Designing a minibinder against ribonuclease VapC

The site on this VapC ribonuclease from Actinomycetota poses a problem of mixed chemistry. Its largely helical surface sets hydrocarbon side chains and small alanines and glycines among charged groups, many of them acidic. Covering such a surface displaces water from greasy and polar atoms alike.

Target sequence: MIVVDAGAFLEILLAGPAGARVARLVEQDQVAAPHLFDAEVFHRLLRLEKTGGLHRDAVTTGLADLADAPITRYPHGPLFGAARRFASALSGYDALYAALAALLDGVLVTVDARLARTVSEQFGLTVTCVPTSGR

Starting binder, 90 residues: SPIRYGEIEMRSPPVSPEERREIARALRREYGPVELSVERARDERGEQIVIVRLRVGNKIIRAIMRAEGRAKFRFALRLALVYIKDALRQ

Here is the predicted structure of the unmutated complex.
Amino acid sequence: MIVVDAGAFLEILLAGPAGARVARLVEQDQVAAPHLFDAEVFHRLLRLEKTGGLHRDAVTTGLADLADAPITRYPHGPLFGAARRFASALSGYDALYAALAALLDGVLVTVDARLARTVSEQFGLTVTCVPTSGR
Amino acid sequence: SPIRYGEIEMRSPPVSPEERREIARALRREYGPVELSVERARDERGEQIVIVRLRVGNKIIRAIMRAEGRAKFRFALRLALVYIKDALRQ
């Protein structure tokens, strides 16, 4: 079981430098995310469109791929108790991903090295960090 | 790398014209004029796969992705495109 964050999933949608590695992780396991994941991916695709970083057709395709991806979404309410503990060192959004990973006894998958370091070192969560700058 | 054994089962339905156009459009945006074929097939274990063949100049690149059910077919194509782009980057 893995919990994927929006940044890692965007590497798949945009075929970024970490995309193939995140794709392999998604293929090999069951994938979960909190519902806010959909809003984050949506927001970032629209922002890329508005700033000229992504064509309208690619945004449309990306939203269709998001809807078709084999990801189980989880409601936030049951996560708030655990998330408050993680929020001592993380943003509220990141705390919800960490809380879901803890609840599911799963692996958090992220491209954010600071998030990965914080959750593993301060909270003992299992995390896979997929760097965007290298192999 | 090319995979040959994905030809065990020939009863999978073909990729729709719309799905093929969508894939071709995405590839043309990235690589310019390309020859593209997309095929649904089954491997030796009866699992559905998608075979994407791309010709760019003298290169032929193949991506073979596992697909499950209709809803996951589009996502399998997304993963195939990710792997193709990664291979071209290297």

Every structure and binding effect described here is computed rather than measured. Each candidate is made from the best binder so far, called the reference, and compared with it. Replacements are always in the binder.

The first candidate, Arg25→Asn, is predicted to bind no differently. In the binder's first helix, Arg25 only grazes target Asp57, and asparagine finds no lasting partner, so little seems to be lost or gained. The starting design remains the reference.

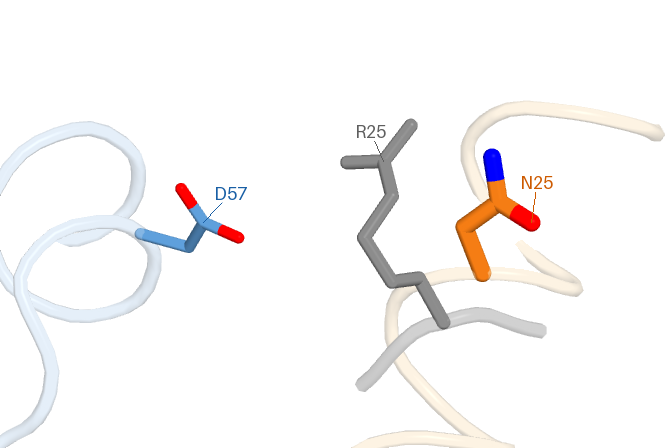
Arg25→Asn near target Asp57, with the old side chain gray, the new one orange and the target blue. These views use one predicted model apiece and draw its polar contacts as dashes; the text goes by what most predictions agree on, which may be fewer bonds.

Glu22→His, Leu79→Arg and Arg89→Thr together produce far looser predicted binding. In the reference, Glu22 brushes target Thr61, while on the second helix Leu79 rests against target Ile12, Ala23 and Glu27, and Arg89 hydrogen-bonds to the backbone of target Ala15. The candidate cannot be placed reliably. A charge in leucine's partly greasy seat is a plausible cause, though the three effects cannot be separated.

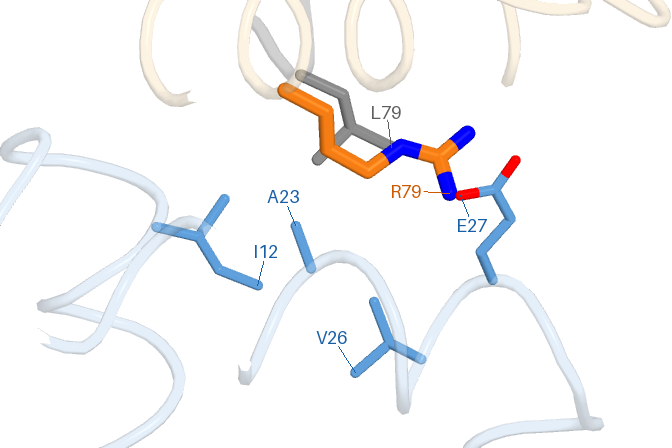
Leu79→Arg with target Ile12, Ala23, Val26 and Glu27.

The binder is next altered by Tyr83→Asp, and its modelled grip loosens. This second-helix tyrosine lies over target Ala20, Ala23 and Arg24, hydrogen-bonding to the Arg24 backbone and to Glu27. The new pose is uncertain, but aspartate is probably too short for these jobs and may repel target Glu27.

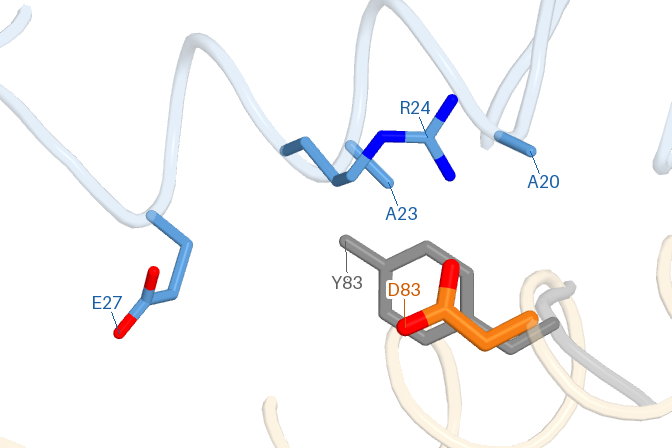
Tyr83→Asp with target Ala20, Ala23, Arg24 and Glu27.

It would seem that Asp86→Val leaves predicted affinity lower. Asp86, a turn further along the helix, touches target Ala20. Valine might be expected to suit an alanine neighbour, and with no dependable new pose, the contacts do not explain the loss.

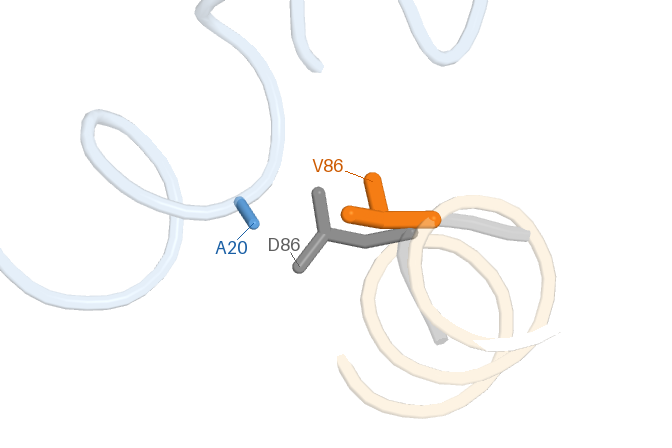
Asp86→Val beside target Ala20.

Leu79→Glu is predicted to make the design bind far worse. No trustworthy pose emerges, but glutamate would bring a carboxylate against the target's nonpolar Ile12 and Ala23 and its like-charged Glu27. This lone replacement suggests that the leucine's seat is a poor place for an acid.

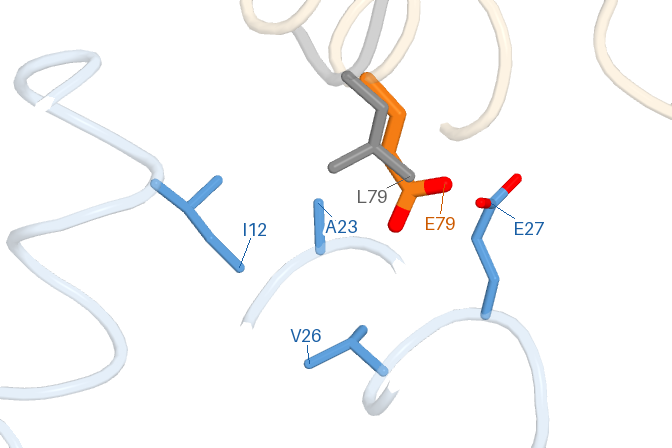
Leu79→Glu laid onto the reference pose, with target Ile12, Ala23, Val26 and Glu27.

Compared with the reference, Arg29→Lys, Phe75→Ile and Arg78→Leu give much looser computed binding. Arg29 had leaned on target His55 from the first helix. On the second, Phe75 had nestled among target Phe9, Ile12, Val26, Ala69 and Pro70, while Arg78 lay along target Ile12 and Leu13, hydrogen-bonding to the Leu13 backbone and forming a salt bridge with Asp65. The candidate's placement is unresolved, and losing either the ring or those polar links could be costly.

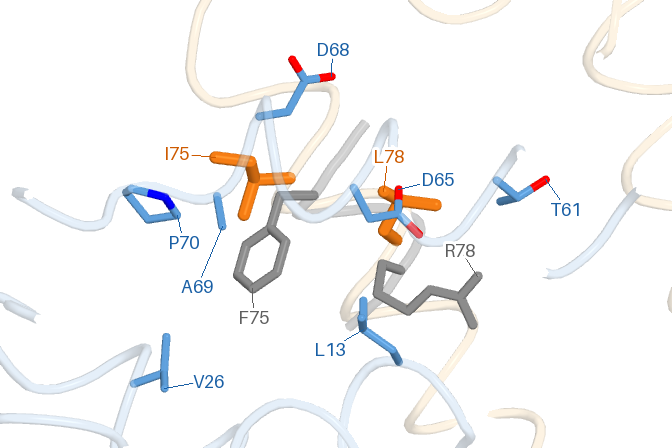
Phe75→Ile and Arg78→Leu laid onto the reference pose, with target Leu13, Val26, Asp65, Ala69 and Pro70 among the residues drawn.

With Phe75→Trp, the binder's predicted grip tightens. Tryptophan keeps the contacts with target Phe9, Ile12, Ala69 and Pro70, and trades Val26 for Asp65. Its larger, slightly polar ring system probably suits a hydrophobic patch with an acidic rim. This candidate becomes the reference.

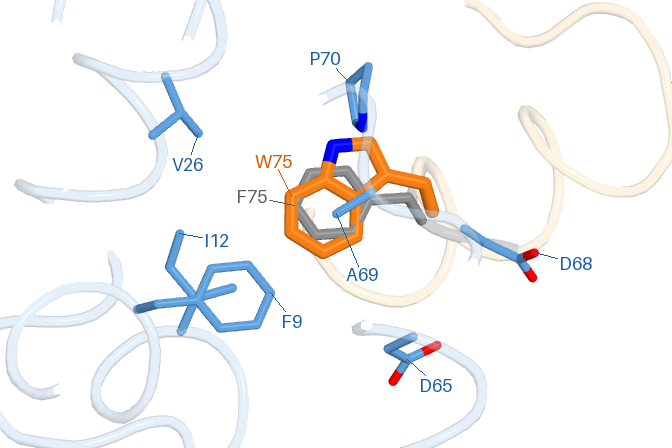
Phe75→Trp among target Phe9, Ile12, Val26, Asp65, Asp68, Ala69 and Pro70.

Met65→Lys, Ala71→Ser and Leu79→Asp leave expected affinity far lower. In the reference, Met65 on the binder's third strand touches target Glu27, Ala71 on the second helix touches target Asp68, and Leu79 meets target Ala23 and Glu27. The model cannot settle on a new pose. An acid at binder position 79 is again a suspect, although it is not tested alone here.

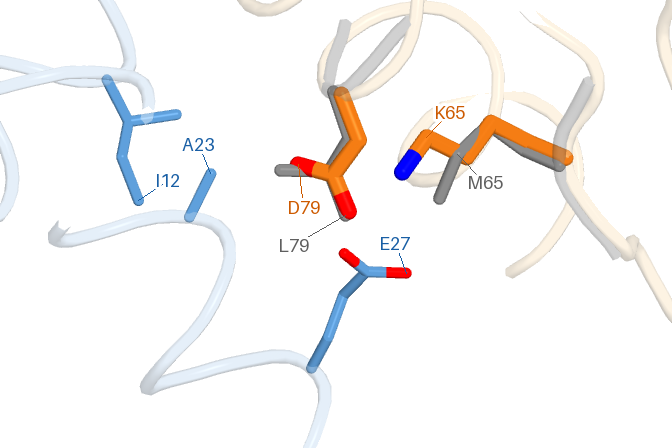
Leu79→Asp and Met65→Lys laid onto the reference pose, with target Ile12, Ala23 and Glu27.

Arg25→Tyr, Ala71→His and Arg89→Leu are predicted to make the design bind worse. Tyr25 gains a hydrogen bond to target Asp57, but His71 gives up alanine's contact with target Asp68 and only skims Pro70. Leu89 loses the hydrogen bond to the target Ala15 backbone, which binder Lys85 picks up. The gains apparently fail to cover the losses.

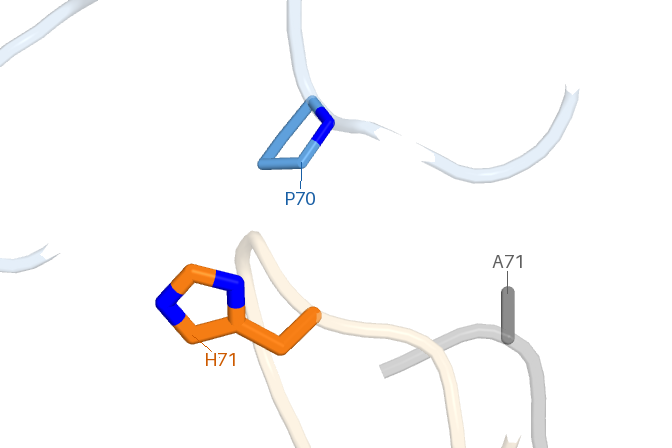
Ala71→His near target Pro70, with the old binder laid onto the new pose.

Ile23→Tyr, Phe73→Glu and Asp86→Glu produce tighter modelled binding. Where Ile23 had no stable contact, Tyr23 reaches from the first helix to target Thr61 and Asp65, hydrogen-bonding to the latter. Nearby, binder Arg25 settles against target Asp57, and binder Ala26 against target Asp57 and Ala58. Glu86 still touches target Ala20 and, being longer than aspartate, adds a salt bridge to target Arg24. Position 73, on the binder's second helix, has no regular partner before or after. Either helix could account for the gain, and all three replacements pass into the reference.

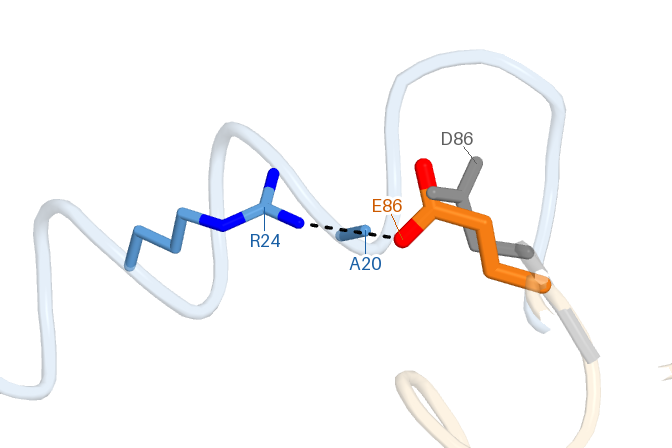
Asp86→Glu with target Ala20 and Arg24.

The binder is then altered by Tyr23→Met, which greatly loosens its predicted grip. Methionine scarcely reaches target Thr61, and the hydrogen bond to target Asp65 is gone. Binder Arg25 and Ala26 lose their contacts too, while binder Glu22 ends up near the like-charged target Asp57. The tyrosine therefore seems to hold this stretch of helix in place.

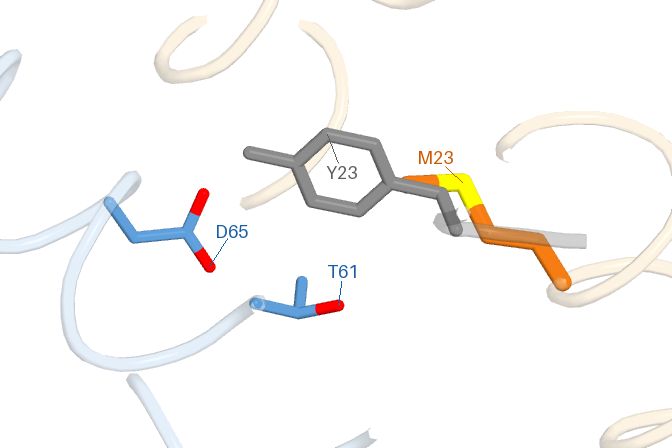
Tyr23→Met with target Thr61 and Asp65.

It appears that Tyr23→Ile, Trp75→Phe and Ala80→Leu leave computed affinity much lower. Two of these restore starting residues, removing the tyrosine and tryptophan that both meet target Asp65. Ala80, on the second helix, had no persistent target contact. Undoing earlier gains is a likely explanation, but without a credible pose, an effect of the bulkier Leu80 cannot be excluded.

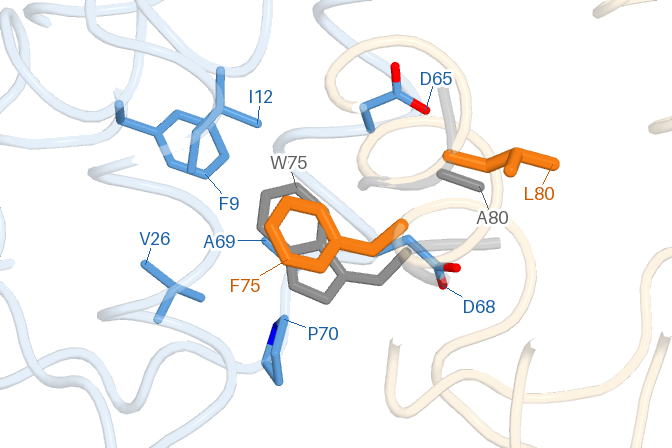
Trp75→Phe and Ala80→Leu, with target Phe9, Ile12, Val26, Asp65, Asp68, Ala69 and Pro70.

Met65→His, Arg74→Asn and Arg89→His make the design bind far worse in the prediction. In the reference, Met65 touches target Glu27, Arg89 bonds to the target Ala15 backbone, and Arg74 on the second helix lies against target Ala64 and forms a salt bridge with Asp68. The new arrangement is unclear. Short, neutral asparagine cannot keep that bridge, though any of the three may contribute.

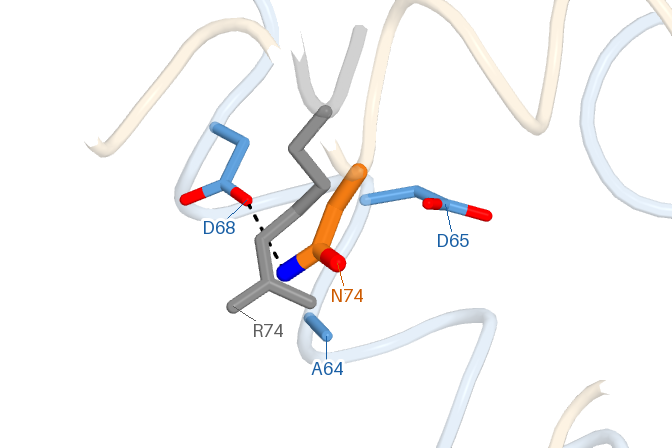
Arg74→Asn with target Ala64, Asp65 and Asp68.

Set against the reference, Trp75→Arg produces far looser predicted binding. Tryptophan had covered target Phe9, Ile12, Asp65, Ala69 and Pro70, and the arginine candidate finds no convincing fit. Despite the acids nearby, this patch probably needs a broad ring and penalizes a buried charge.

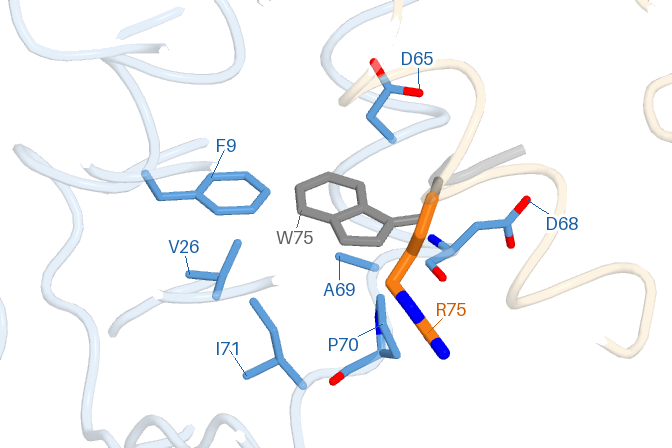
Trp75→Arg laid onto the reference pose, with target Phe9, Val26, Asp65, Asp68, Ala69, Pro70 and Ile71.

The next candidate carries Tyr83→Trp, and its modelled grip is sharply loosened. Its position on the target is uncertain, but tryptophan may be too bulky against target Ala20 and Ala23. It also lacks the hydroxyl available to tyrosine for hydrogen bonding near target Arg24 and Glu27. Being aromatic is apparently not enough here.

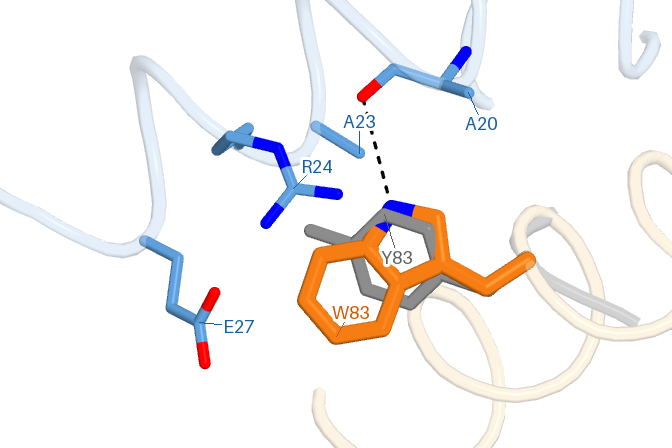
Tyr83→Trp with target Ala20, Ala23, Arg24 and Glu27.

Tyr23→Leu would seem to leave predicted affinity far lower. Leucine keeps neither of tyrosine's contacts, with target Thr61 or Asp65. As with methionine, binder Arg25 and Ala26 come away and binder Glu22 approaches target Asp57, suggesting that hydrophobic bulk cannot replace tyrosine's reach and hydroxyl.

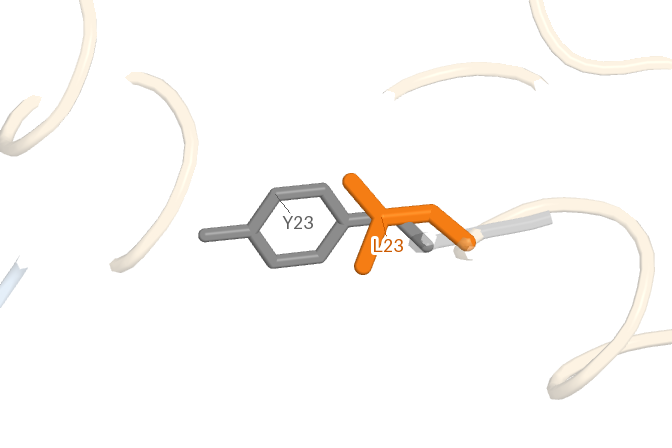
Tyr23→Leu with the old binder laid onto the new pose and no target residue near enough to draw.

Arg29→Tyr is predicted to make the design bind better. In the reference, Arg29 rests on target His55, hydrogen-bonds to it and forms a salt bridge with target Asp57. Tyrosine keeps only the packing against that histidine, so the contacts do not fully explain the gain. A rigid ring may sit more favorably there, and binder Arg25 forms a salt bridge with target Asp57 in this candidate. The replacement is kept.

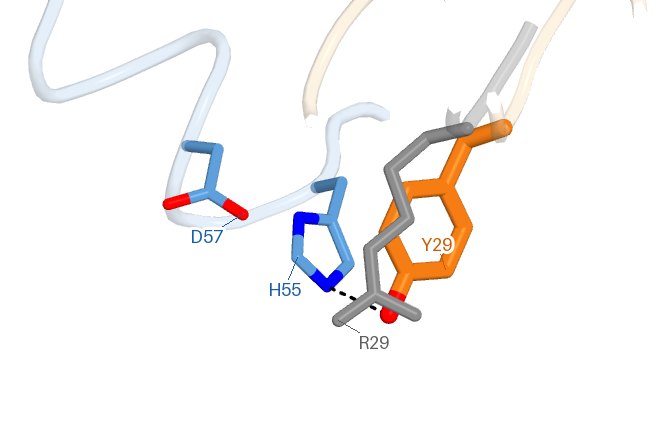
Arg29→Tyr with target His55 and Asp57.

That candidate is the best overall, predicted to bind far better than the start and with a confidently modelled interface. It carries Ile23→Tyr, Arg29→Tyr, Phe73→Glu, Phe75→Trp and Asp86→Glu.

Final binder: SPIRYGEIEMRSPPVSPEERREYARALRYEYGPVELSVERARDERGEQIVIVRLRVGNKIIRAIMRAEGRAKERWALRLALVYIKEALRQ

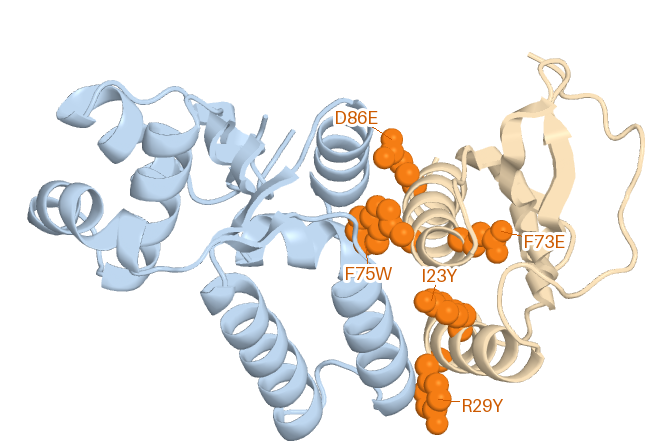
The final complex, with the target pale blue, the binder pale orange and the side chains that differ from the start as orange spheres.

The predictions favor a binder whose second helix carries most of the interface. They prefer tryptophan at 75 for the target's hydrophobic patch, nonpolar leucine at 79, and tyrosine at 83 to combine packing with hydrogen bonds. Around these, Val82 covers target Ile12, Gly19 and Ala20, Arg74 and Arg78 pair with target Asp68 and Asp65, and Arg89 bonds to the target backbone, although none of these four is tested alone. An acid at binder position 86 fares better than valine, but the Glu86 salt bridge is absent from the final model.

On the binder's first helix, the predictions favor tyrosine at 23 to reach target Asp65 and tyrosine at 29 against target His55. They argue against a charge at binder position 79, arginine at 75, aspartate or tryptophan at 83, and aliphatic side chains at 23.